Q: What surface of the target does this nanobody cover?

A: It covers a mostly helical face of fungal mitochondrial succinate dehydrogenase assembly factor 2, where nonpolar side chains lie among charged ones. All structures here, and all verdicts on whether binding rises, falls or holds, are computed rather than measured.

Q: Here is the target: MPPLPRPNEPIDTLRARLVYQSRKRGTLESDLLLSTFARDFLGKMTHEEMKEYDKLLDEPDWDIYYWATGERTPPERWAGSPLLEQLSVHARNEGKVVRKMPSL

And here is the starting nanobody: DVQLVESGGGLVQPGGSLRLSCAASGRTSSIDLMGWFRQAPGKEREFIGAIILDRGWPYYALSEKGRFTISRDNSKNTLYLQMNSLRPEDTAVYYCAAMVLEHSFREGDFYWGQGTLVTVSS

Folding the sequences together gives this model.
């Protein structure tokens, strides 16, 4: 179900909500990727960057994951996105730290 | 609904430490995230960090100097902020907040405590 719009959300509560949404993903792979990305970068994002991240988090988990890892070409909406590129760099670096998927 | 009560604020010298507590009551089983915010005089409110309650792992939005630690009492719906090596620029009202997301993401799903004042001064 698509999320409701949040057109006037304050920057600080937006950041807190995106922490939650980065962690509550439907796949273990996306959960790990996005939660560690949020850990490292979400605090540094501008309001505009967070609005883009909010939109990216509306995409299906397996799309986000495979775009970030380079296994699928992103659609025009996300092609050339500085945010997606940053996530891709993170995905490569995260693989160096933890390789094992946790059991649920 | 959710009620939040902060405690532990006060006057402390530079280099000192304080531990803030936030006790949650009411519909606490519905809380998805609890976090700390602060607002210094004349500045915008700033997100410090949070814990997602079913995961327990703290997130820190403030650039890490390693001085602040967020933790939670597993059994008591109490969130803590341990602040070490305090500086005058840490002077602010510190707020606890709880986010409740029922089904869809909706504006206004945050509940706030009254705040506790921390003053760092000689």
């Amino acid at each position: 179900m698509p999320p409701l719009p949040r057109p006037n959300e304050p920057i600080d509560t937006l950041r807190a909500r995106l922490v939650y949404q980065s962690r509550k993903r439907g796949t273990l792979e996306s959960d790990l990727l996005l939660s560690t990305f949020a850990r490292d970068f979400l605090g540094k994002m501008t309001h505009e960057e967070m609005k883009e991240y909010d939109k990216l988090l509306d995409e299906p988990d397996w799309d986000i994951y495979y775009w970030a890892t380079g296994e699928r070409t992103p659609p025009e909406r996300w092609a050339g996105s500085p945010l997606l590129e940053q996530l891709s760099v993170h995905a490569r670096n995260e693989g160096k730290v933890v390789r094992k998927m946790p059991s649920l | 609904d959710v009620q939040l009560v902060e405690s532990g604020g006060g006057l402390v010298q530079p280099g000192g430490s304080l531990r803030l507590s936030c006790a949650a009551s009411g519909r606490t089983s519905s809380i998805d995230l609890m976090g700390w915010f602060r607002q210094a005089p004349g500045k915008e409110r700033e997100f410090i960090g949070a814990i997602i309650l079913d995961r327990g792992w703290p997130y820190y939005a403030l650039s890490e100097k390693g001085r602040f630690t967020i933790s939670r009492d597993n059994s008591k719906n109490t969130l803590y902020l341990q602040m070490n090596s305090l500086r005058p620029e840490d002077t602010a009202v510190y707020y606890c907040a709880a986010m409740v997301l029922e089904h869809s993401f909706r504006e206004g799903d945050f509940y706030w405590g009254q705040g506790t004042l921390v003053t760092v001064s000689s």

The nanobody's F105, in the CDR3 loop, only grazes target P3, L4 and R6. Evaluate F105D: better binder, worse binder, or equivalent?

A: A far worse binder, by prediction. The design has no reliable placement on the target, so contacts cannot explain the loss. A negative charge may be poorly tolerated at this point in the loop.

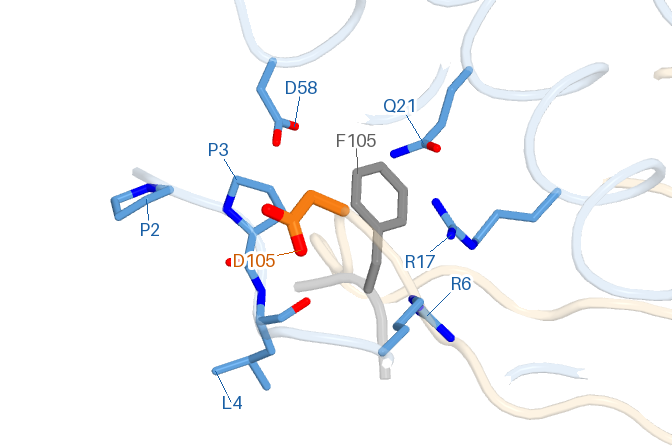
F105D is overlaid on the parent's pose near target P3, L4, R6 and D58, with the old side chain gray, the new one orange and target residues blue. Each close-up shows one of several predicted models, with close polar atoms joined by dashes; the discussion ignores those that don't recur across predictions.

Q: Y59 in CDR2 rests against target V19, A38 and R39 and hydrogen bonds to the backbone of A38 and G43. If the parent sequence, meaning the best so far, acquires Y59F, which way does binding move?

A: Sharply downward, most likely, and no dependable complex emerges. Phenylalanine keeps the ring but lacks the hydroxyl, which suggests that hydrogen bonding to the target backbone helps anchor this loop.

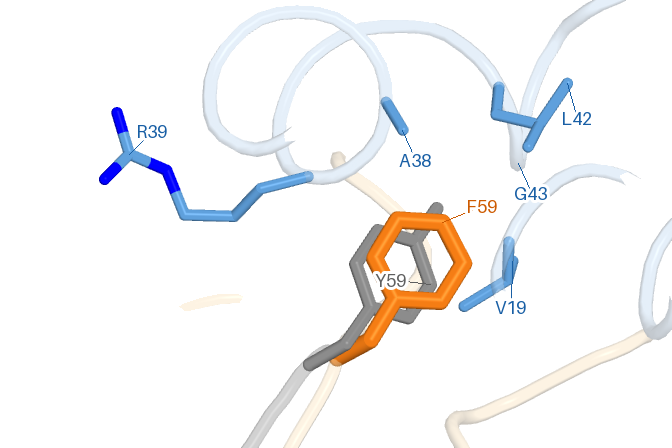
Y59F is shown with target V19, A38, R39, L42 and G43.

Q: Back at the nanobody's F105, with its light touch on target P3, L4 and R6, rate F105V as positive, negative, or null for affinity.

A: Null, most likely, so the parent sequence stays. Valine makes no lasting contact with the target, which implies that the aromatic ring contributes little.

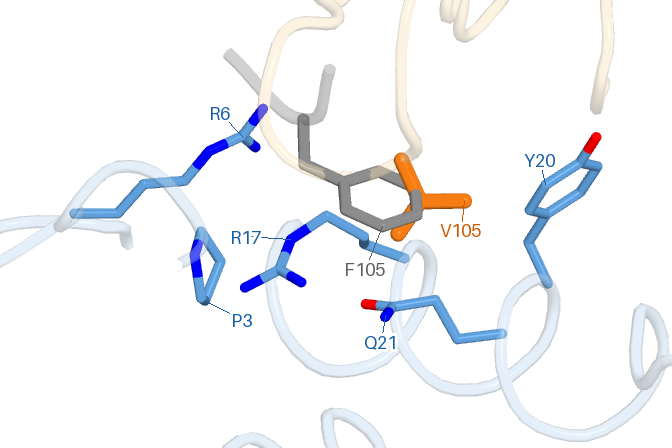
F105V is shown with target P3, R6, R17, Y20 and Q21.

Q: F110 in CDR3 lies against target T13 and A16. Is binding enhanced by F110W?

A: No, predicted binding is greatly diminished, and the design finds no convincing fit. Those small target residues let a ring come close to the helix, and tryptophan's double ring may be too bulky for that space.

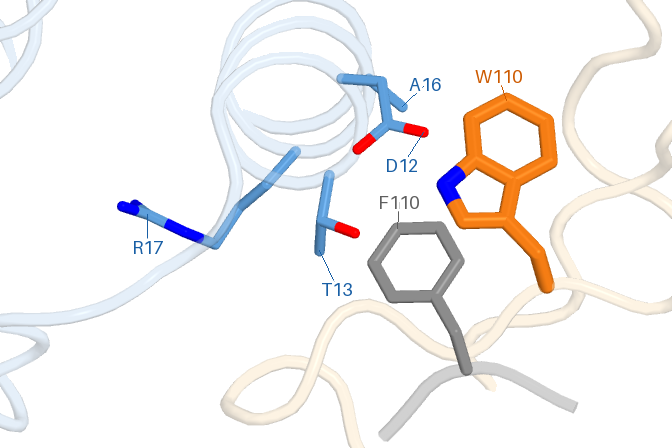
F110W is shown with target D12, T13, A16 and R17.

Q: F110Y adds just a hydroxyl to that ring over target T13 and A16. Better binder, worse binder, or equivalent?

A: Far worse in the prediction, with no trustworthy pose to inspect. A buried hydroxyl needs both room and a hydrogen bond partner, and this site may lack either.

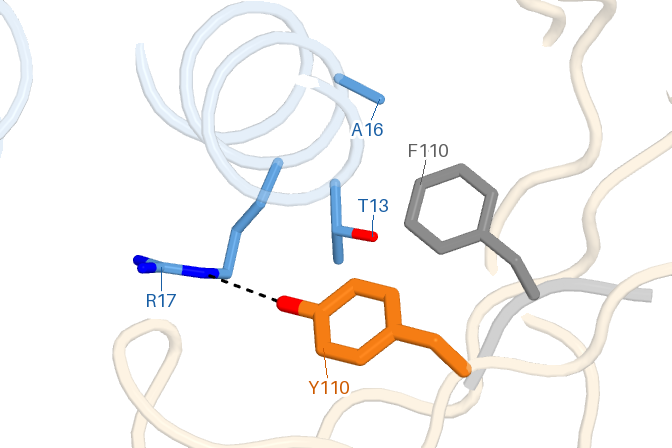
F110Y is shown with target T13, A16 and R17.

Q: R106 in CDR3 leans on target L4. Suppose the parent sequence acquires R106E: where does binding go?

A: Steeply downward, most likely. The bound arrangement is uncertain, but reversing the charge could set the loop against nearby target arginines such as R6 and R17.

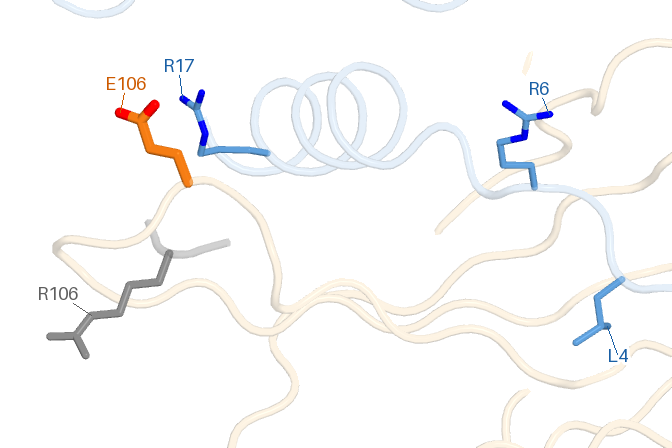
R106E is shown with target L4, R6 and R17.

Q: M99 in CDR3 nestles against target R17 and Y20. How does M99G rate for affinity?

A: Strongly negative, most likely, with no well-defined complex. Glycine removes the whole side chain and frees the backbone, so it probably leaves a gap and loosens the base of the loop.

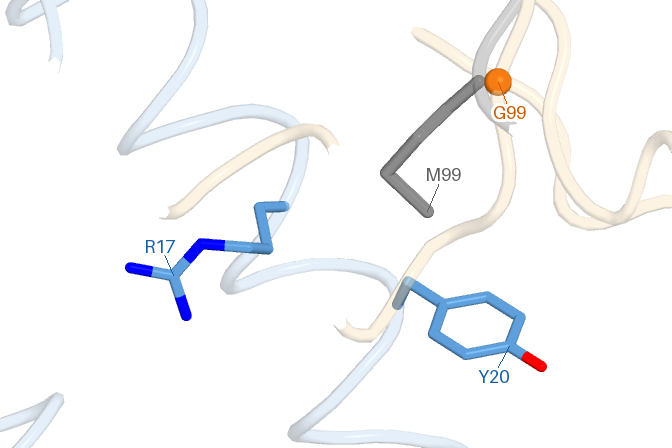
M99G is overlaid on the parent's pose beside target R17 and Y20.

Q: Does F110P, which replaces the nanobody's ring on target T13 and A16, enhance binding?

A: No, it is expected to diminish it severely, and the nanobody cannot be placed with confidence. Proline lacks phenylalanine's reach and restricts the backbone, and either could spoil the fit against the helix.

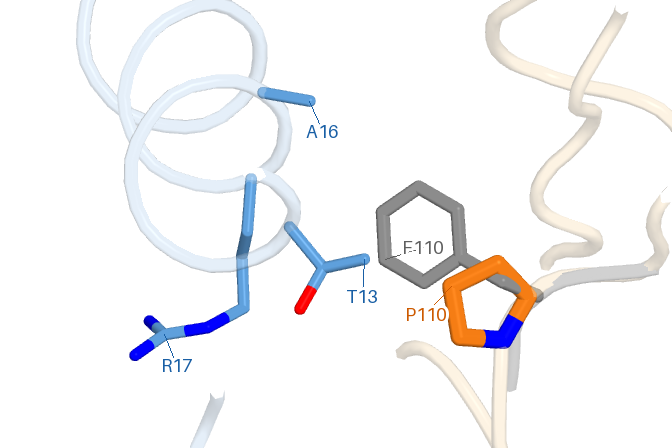
F110P is overlaid on the parent's pose beside target T13, A16 and R17.

Q: D54 in CDR2 forms a salt bridge with target K24. Is D54Y a better binder, a worse one, or equivalent?

A: A far worse one, as modelled, and its position on the target is unresolved. Tyrosine cannot supply the negative charge that pairs with the lysine, and its bulk may also disturb the loop.

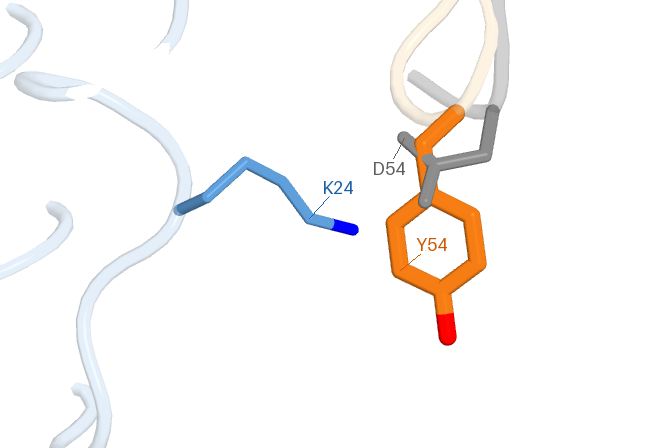
D54Y is overlaid on the parent's pose beside target K24.

Q: I52 in CDR2 sits against target V19, Y20 and R23. Which direction would binding take with I52R?

A: Far downward, most likely. No credible pose results. The probable trouble is a long, positive side chain forced into a spot suited to compact nonpolar packing, next to the target's own positive R23 and K24.

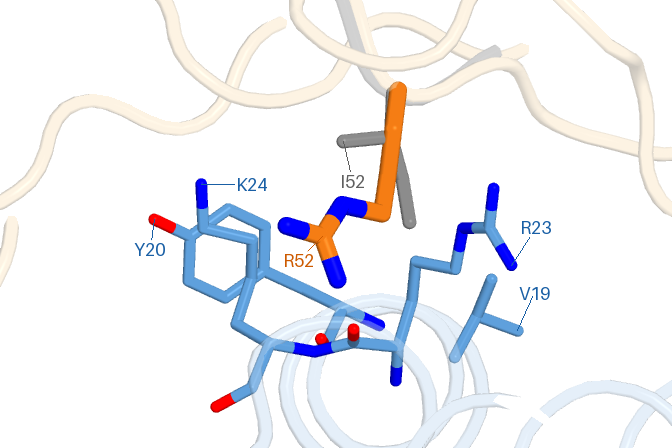
I52R is overlaid on the parent's pose beside target V19, Y20, R23 and K24.

Q: Rate F105T, at the CDR3 position that brushes target P3, L4 and R6: positive, negative, or null?

A: Positive, most likely, and this design becomes the parent sequence. Threonine has no persistent target contact, and the nanobody's R106 now sits near the like-charged target R25, so the contacts do not explain the gain. Since valine is neutral here and aspartate harmful, a small, polar but uncharged residue may suit the loop itself.

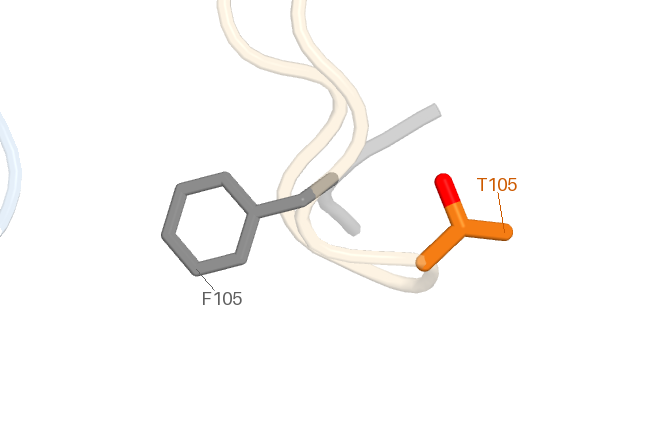
F105T is shown with the earlier binder overlaid on the new pose and no target residue close enough to draw.

Q: In this parent sequence, L101 in CDR3 touches target R17, Y20 and Q21. Is binding enhanced by L101F?

A: Yes, predicted binding is enhanced, and L101F is carried forward with F105T. Phenylalanine meets the same residues, and its broad, flat ring plausibly covers them better. Elsewhere, the nanobody's L33 loses contact with target V19, and its R106 is no longer close to target R25.

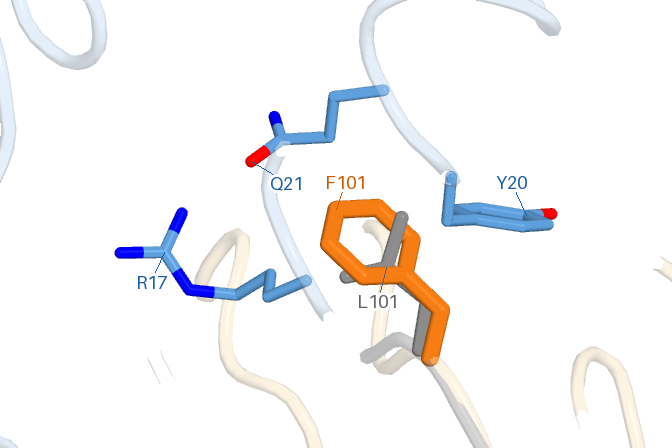
L101F is shown with target R17, Y20 and Q21.

Q: The nanobody's F110 still rests on target T13 and A16. Evaluate F110K: better, worse, or equivalent?

A: Far worse, by prediction. Lysine only skims target D12 and T13, and the pose shifts. Framework R45 and F47 lose their packing on target D12, and F47 also leaves A16. New contacts, from the nanobody's L33 to target A16 and V19 and from its D54 to target R23, evidently do not compensate. Together with tryptophan, tyrosine and proline, this points to a need for phenylalanine's particular size and nonpolar character.

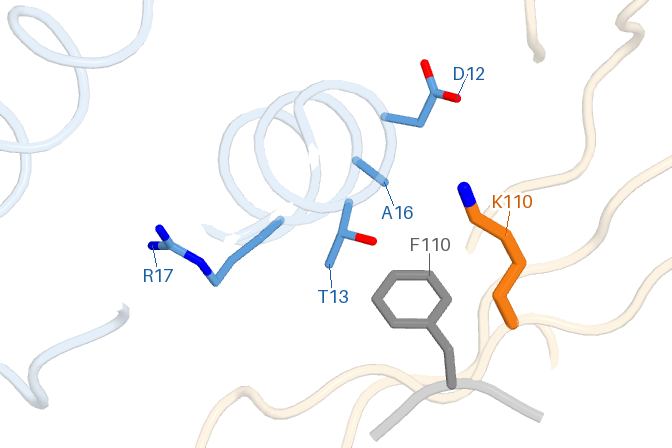
F110K is shown with target D12, T13, A16 and R17.

Q: The nanobody's F101 now covers target R17, Y20 and Q21. If the parent sequence acquires F101R, which way does binding move?

A: Sharply downward, most likely. Arginine holds no steady contact there, and among other changes the nanobody's R106 loses a salt bridge to target D58. Leucine and phenylalanine both lie against this patch, so it seems to want a nonpolar partner, while target R17 may repel another positive charge.

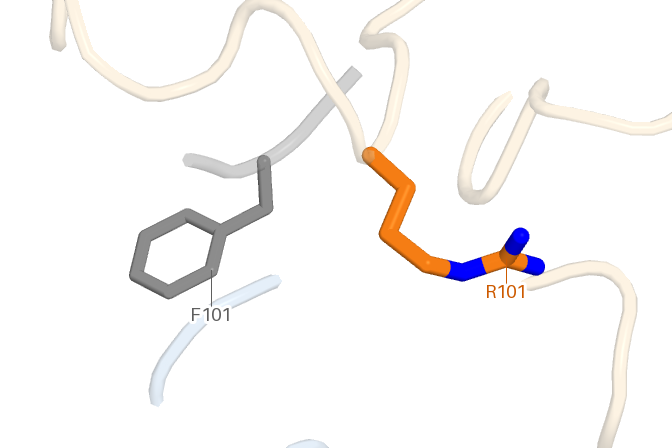
F101R is shown with the earlier binder overlaid on the new pose and no target residue within drawing range.

Q: R55 in CDR2 hydrogen bonds to the backbone of target R23 and forms a salt bridge with target D31, while lying near the positive K24. How does R55D rate for affinity?

A: Positive, most likely, and the mutation joins the parent sequence. Aspartate trades those contacts for a salt bridge with target R23. The nanobody's W57 and Y59 gain packing on target S35 and A38 respectively, while its I52 loses target V19. The likely reason is charge matching, since the loop now offers D54 and D55 to the target's K24 and R23.

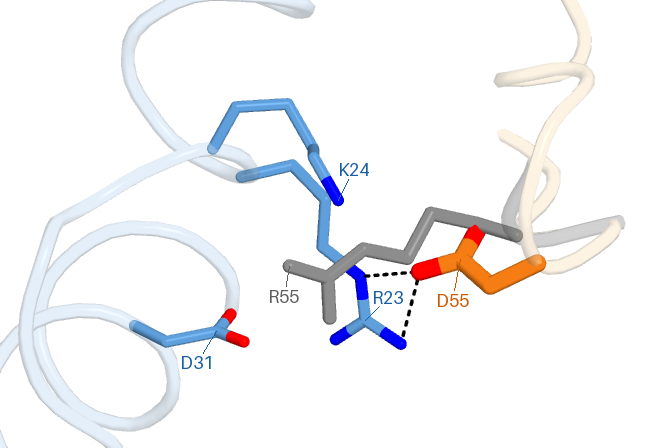
R55D is shown with target R23, K24 and D31.

Q: V100 in CDR3 has no consistent contact with the target. Does V100I enhance binding?

A: No, computed binding is essentially unaltered, and valine stays. Isoleucine does not engage the target either, so its extra carbon presumably has nothing to add.

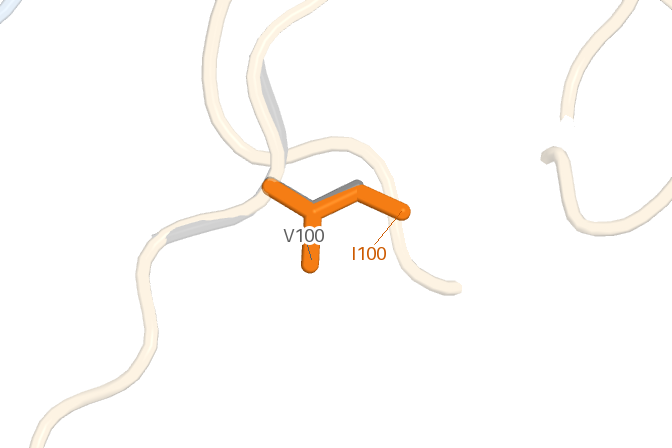
V100I is shown with no target residue near enough to draw.

Q: The nanobody's D55 pairs with target R23. Is D55Y a better binder, a worse one, or equivalent?

A: A worse one, as predicted. Tyrosine lies against target R23 and K24, but the salt bridge is gone. The nanobody's I52 exchanges target K24 for V19, and its W57 loses target S35. With aspartate ahead of both tyrosine and arginine, negative charge appears to matter more here than size.

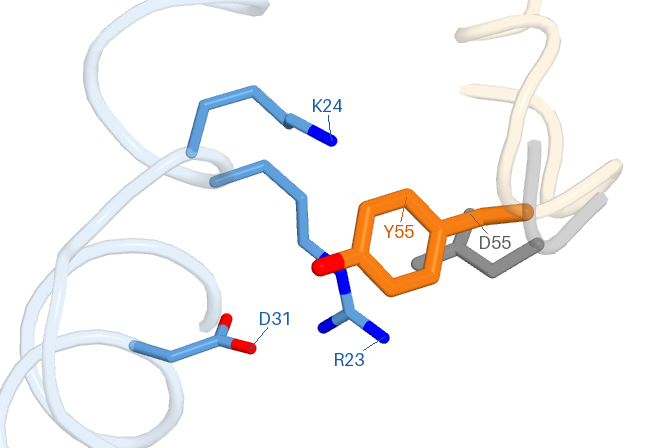
D55Y is shown with target R23, K24 and D31.

Q: E102 in CDR3 makes no lasting target contact. Where would binding move with E102N?

A: Probably nowhere; it stays flat, and the parent sequence is kept. Asparagine is just as unengaged, which suggests that the charge at this position matters little.

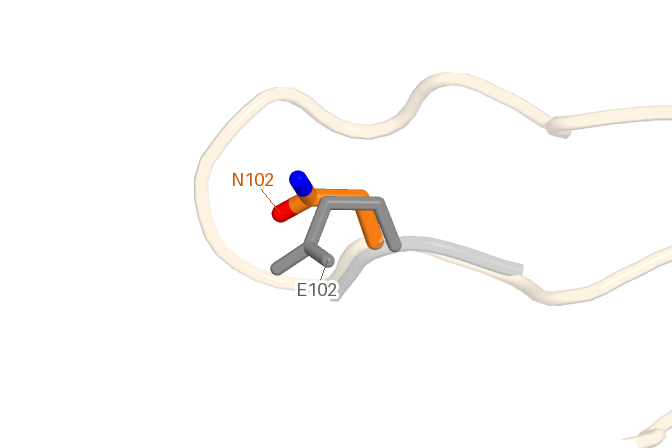
E102N is shown with no target residue within drawing range.

Q: G56 in CDR2 also lacks a steady partner on the target. Rate G56D as positive, negative, or null.

A: Null, most likely, so glycine remains. Aspartate finds no partner, although the nanobody's I52 regains target V19. An added acid in this loop seems to help only where it can reach a positive side chain.

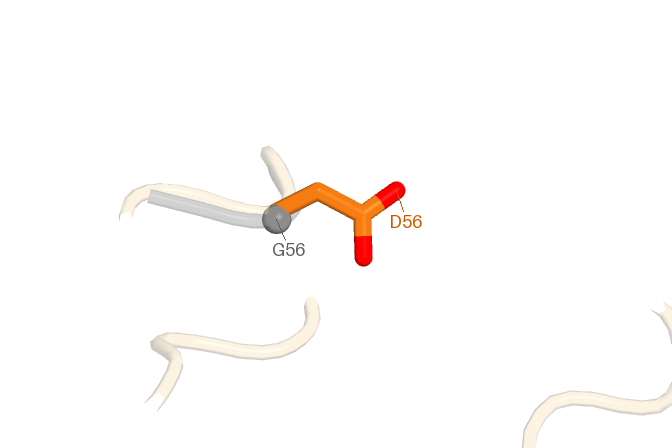
G56D is shown with no target residue close enough to draw.

Q: Which design ranks highest overall?

A: The one carrying R55D, L101F and F105T. It is predicted to bind far better than the starting nanobody, and its interface is modelled with confidence.

Its sequence is: DVQLVESGGGLVQPGGSLRLSCAASGRTSSIDLMGWFRQAPGKEREFIGAIILDDGWPYYALSEKGRFTISRDNSKNTLYLQMNSLRPEDTAVYYCAAMVFEHSTREGDFYWGQGTLVTVSS

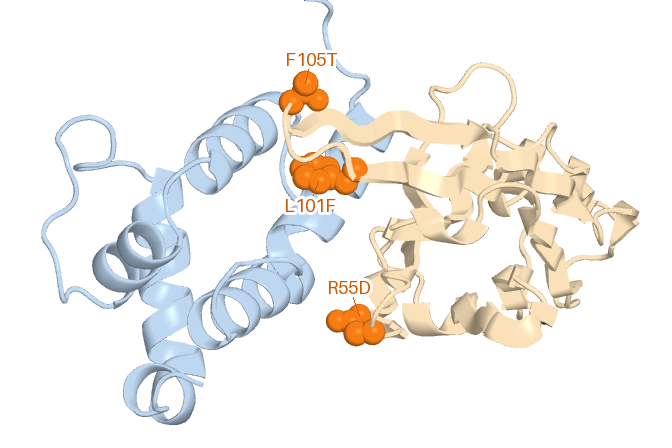
The whole complex is shown with the target pale blue, the binder pale orange and the side chains from R55D, L101F and F105T as orange spheres.

Q: What does this target want from a binder?

A: The predictions favor closely fitted nonpolar side chains along the target helix. In CDR3, that means F110 over target T13 and A16, M99 against R17 and Y20, and phenylalanine at 101 across R17, Y20 and Q21. In CDR2, they favor a compact I52 and tyrosine at 59, whose hydroxyl can reach the target backbone. Framework F37, R45, F47 and W112 add modelled contacts between target D12 and V19, though no mutation tests them.

Around that core, they favor complementary charges: aspartates at binder positions 54 and 55 facing target K24 and R23, and arginine at 106, which pairs with target D58 in the best design. Threonine is preferred at binder position 105, for reasons the contacts leave open, while 56, 100 and 102 tolerate the substitutions tried.

The predictions argue against positive side chains at binder positions 52, 55 and 101, which face basic parts of the target, and against acids at 105 and 106. They also disfavor replacing either CDR2 aspartate with tyrosine, removing the M99 side chain or the Y59 hydroxyl, and exchanging F110, even for another aromatic residue.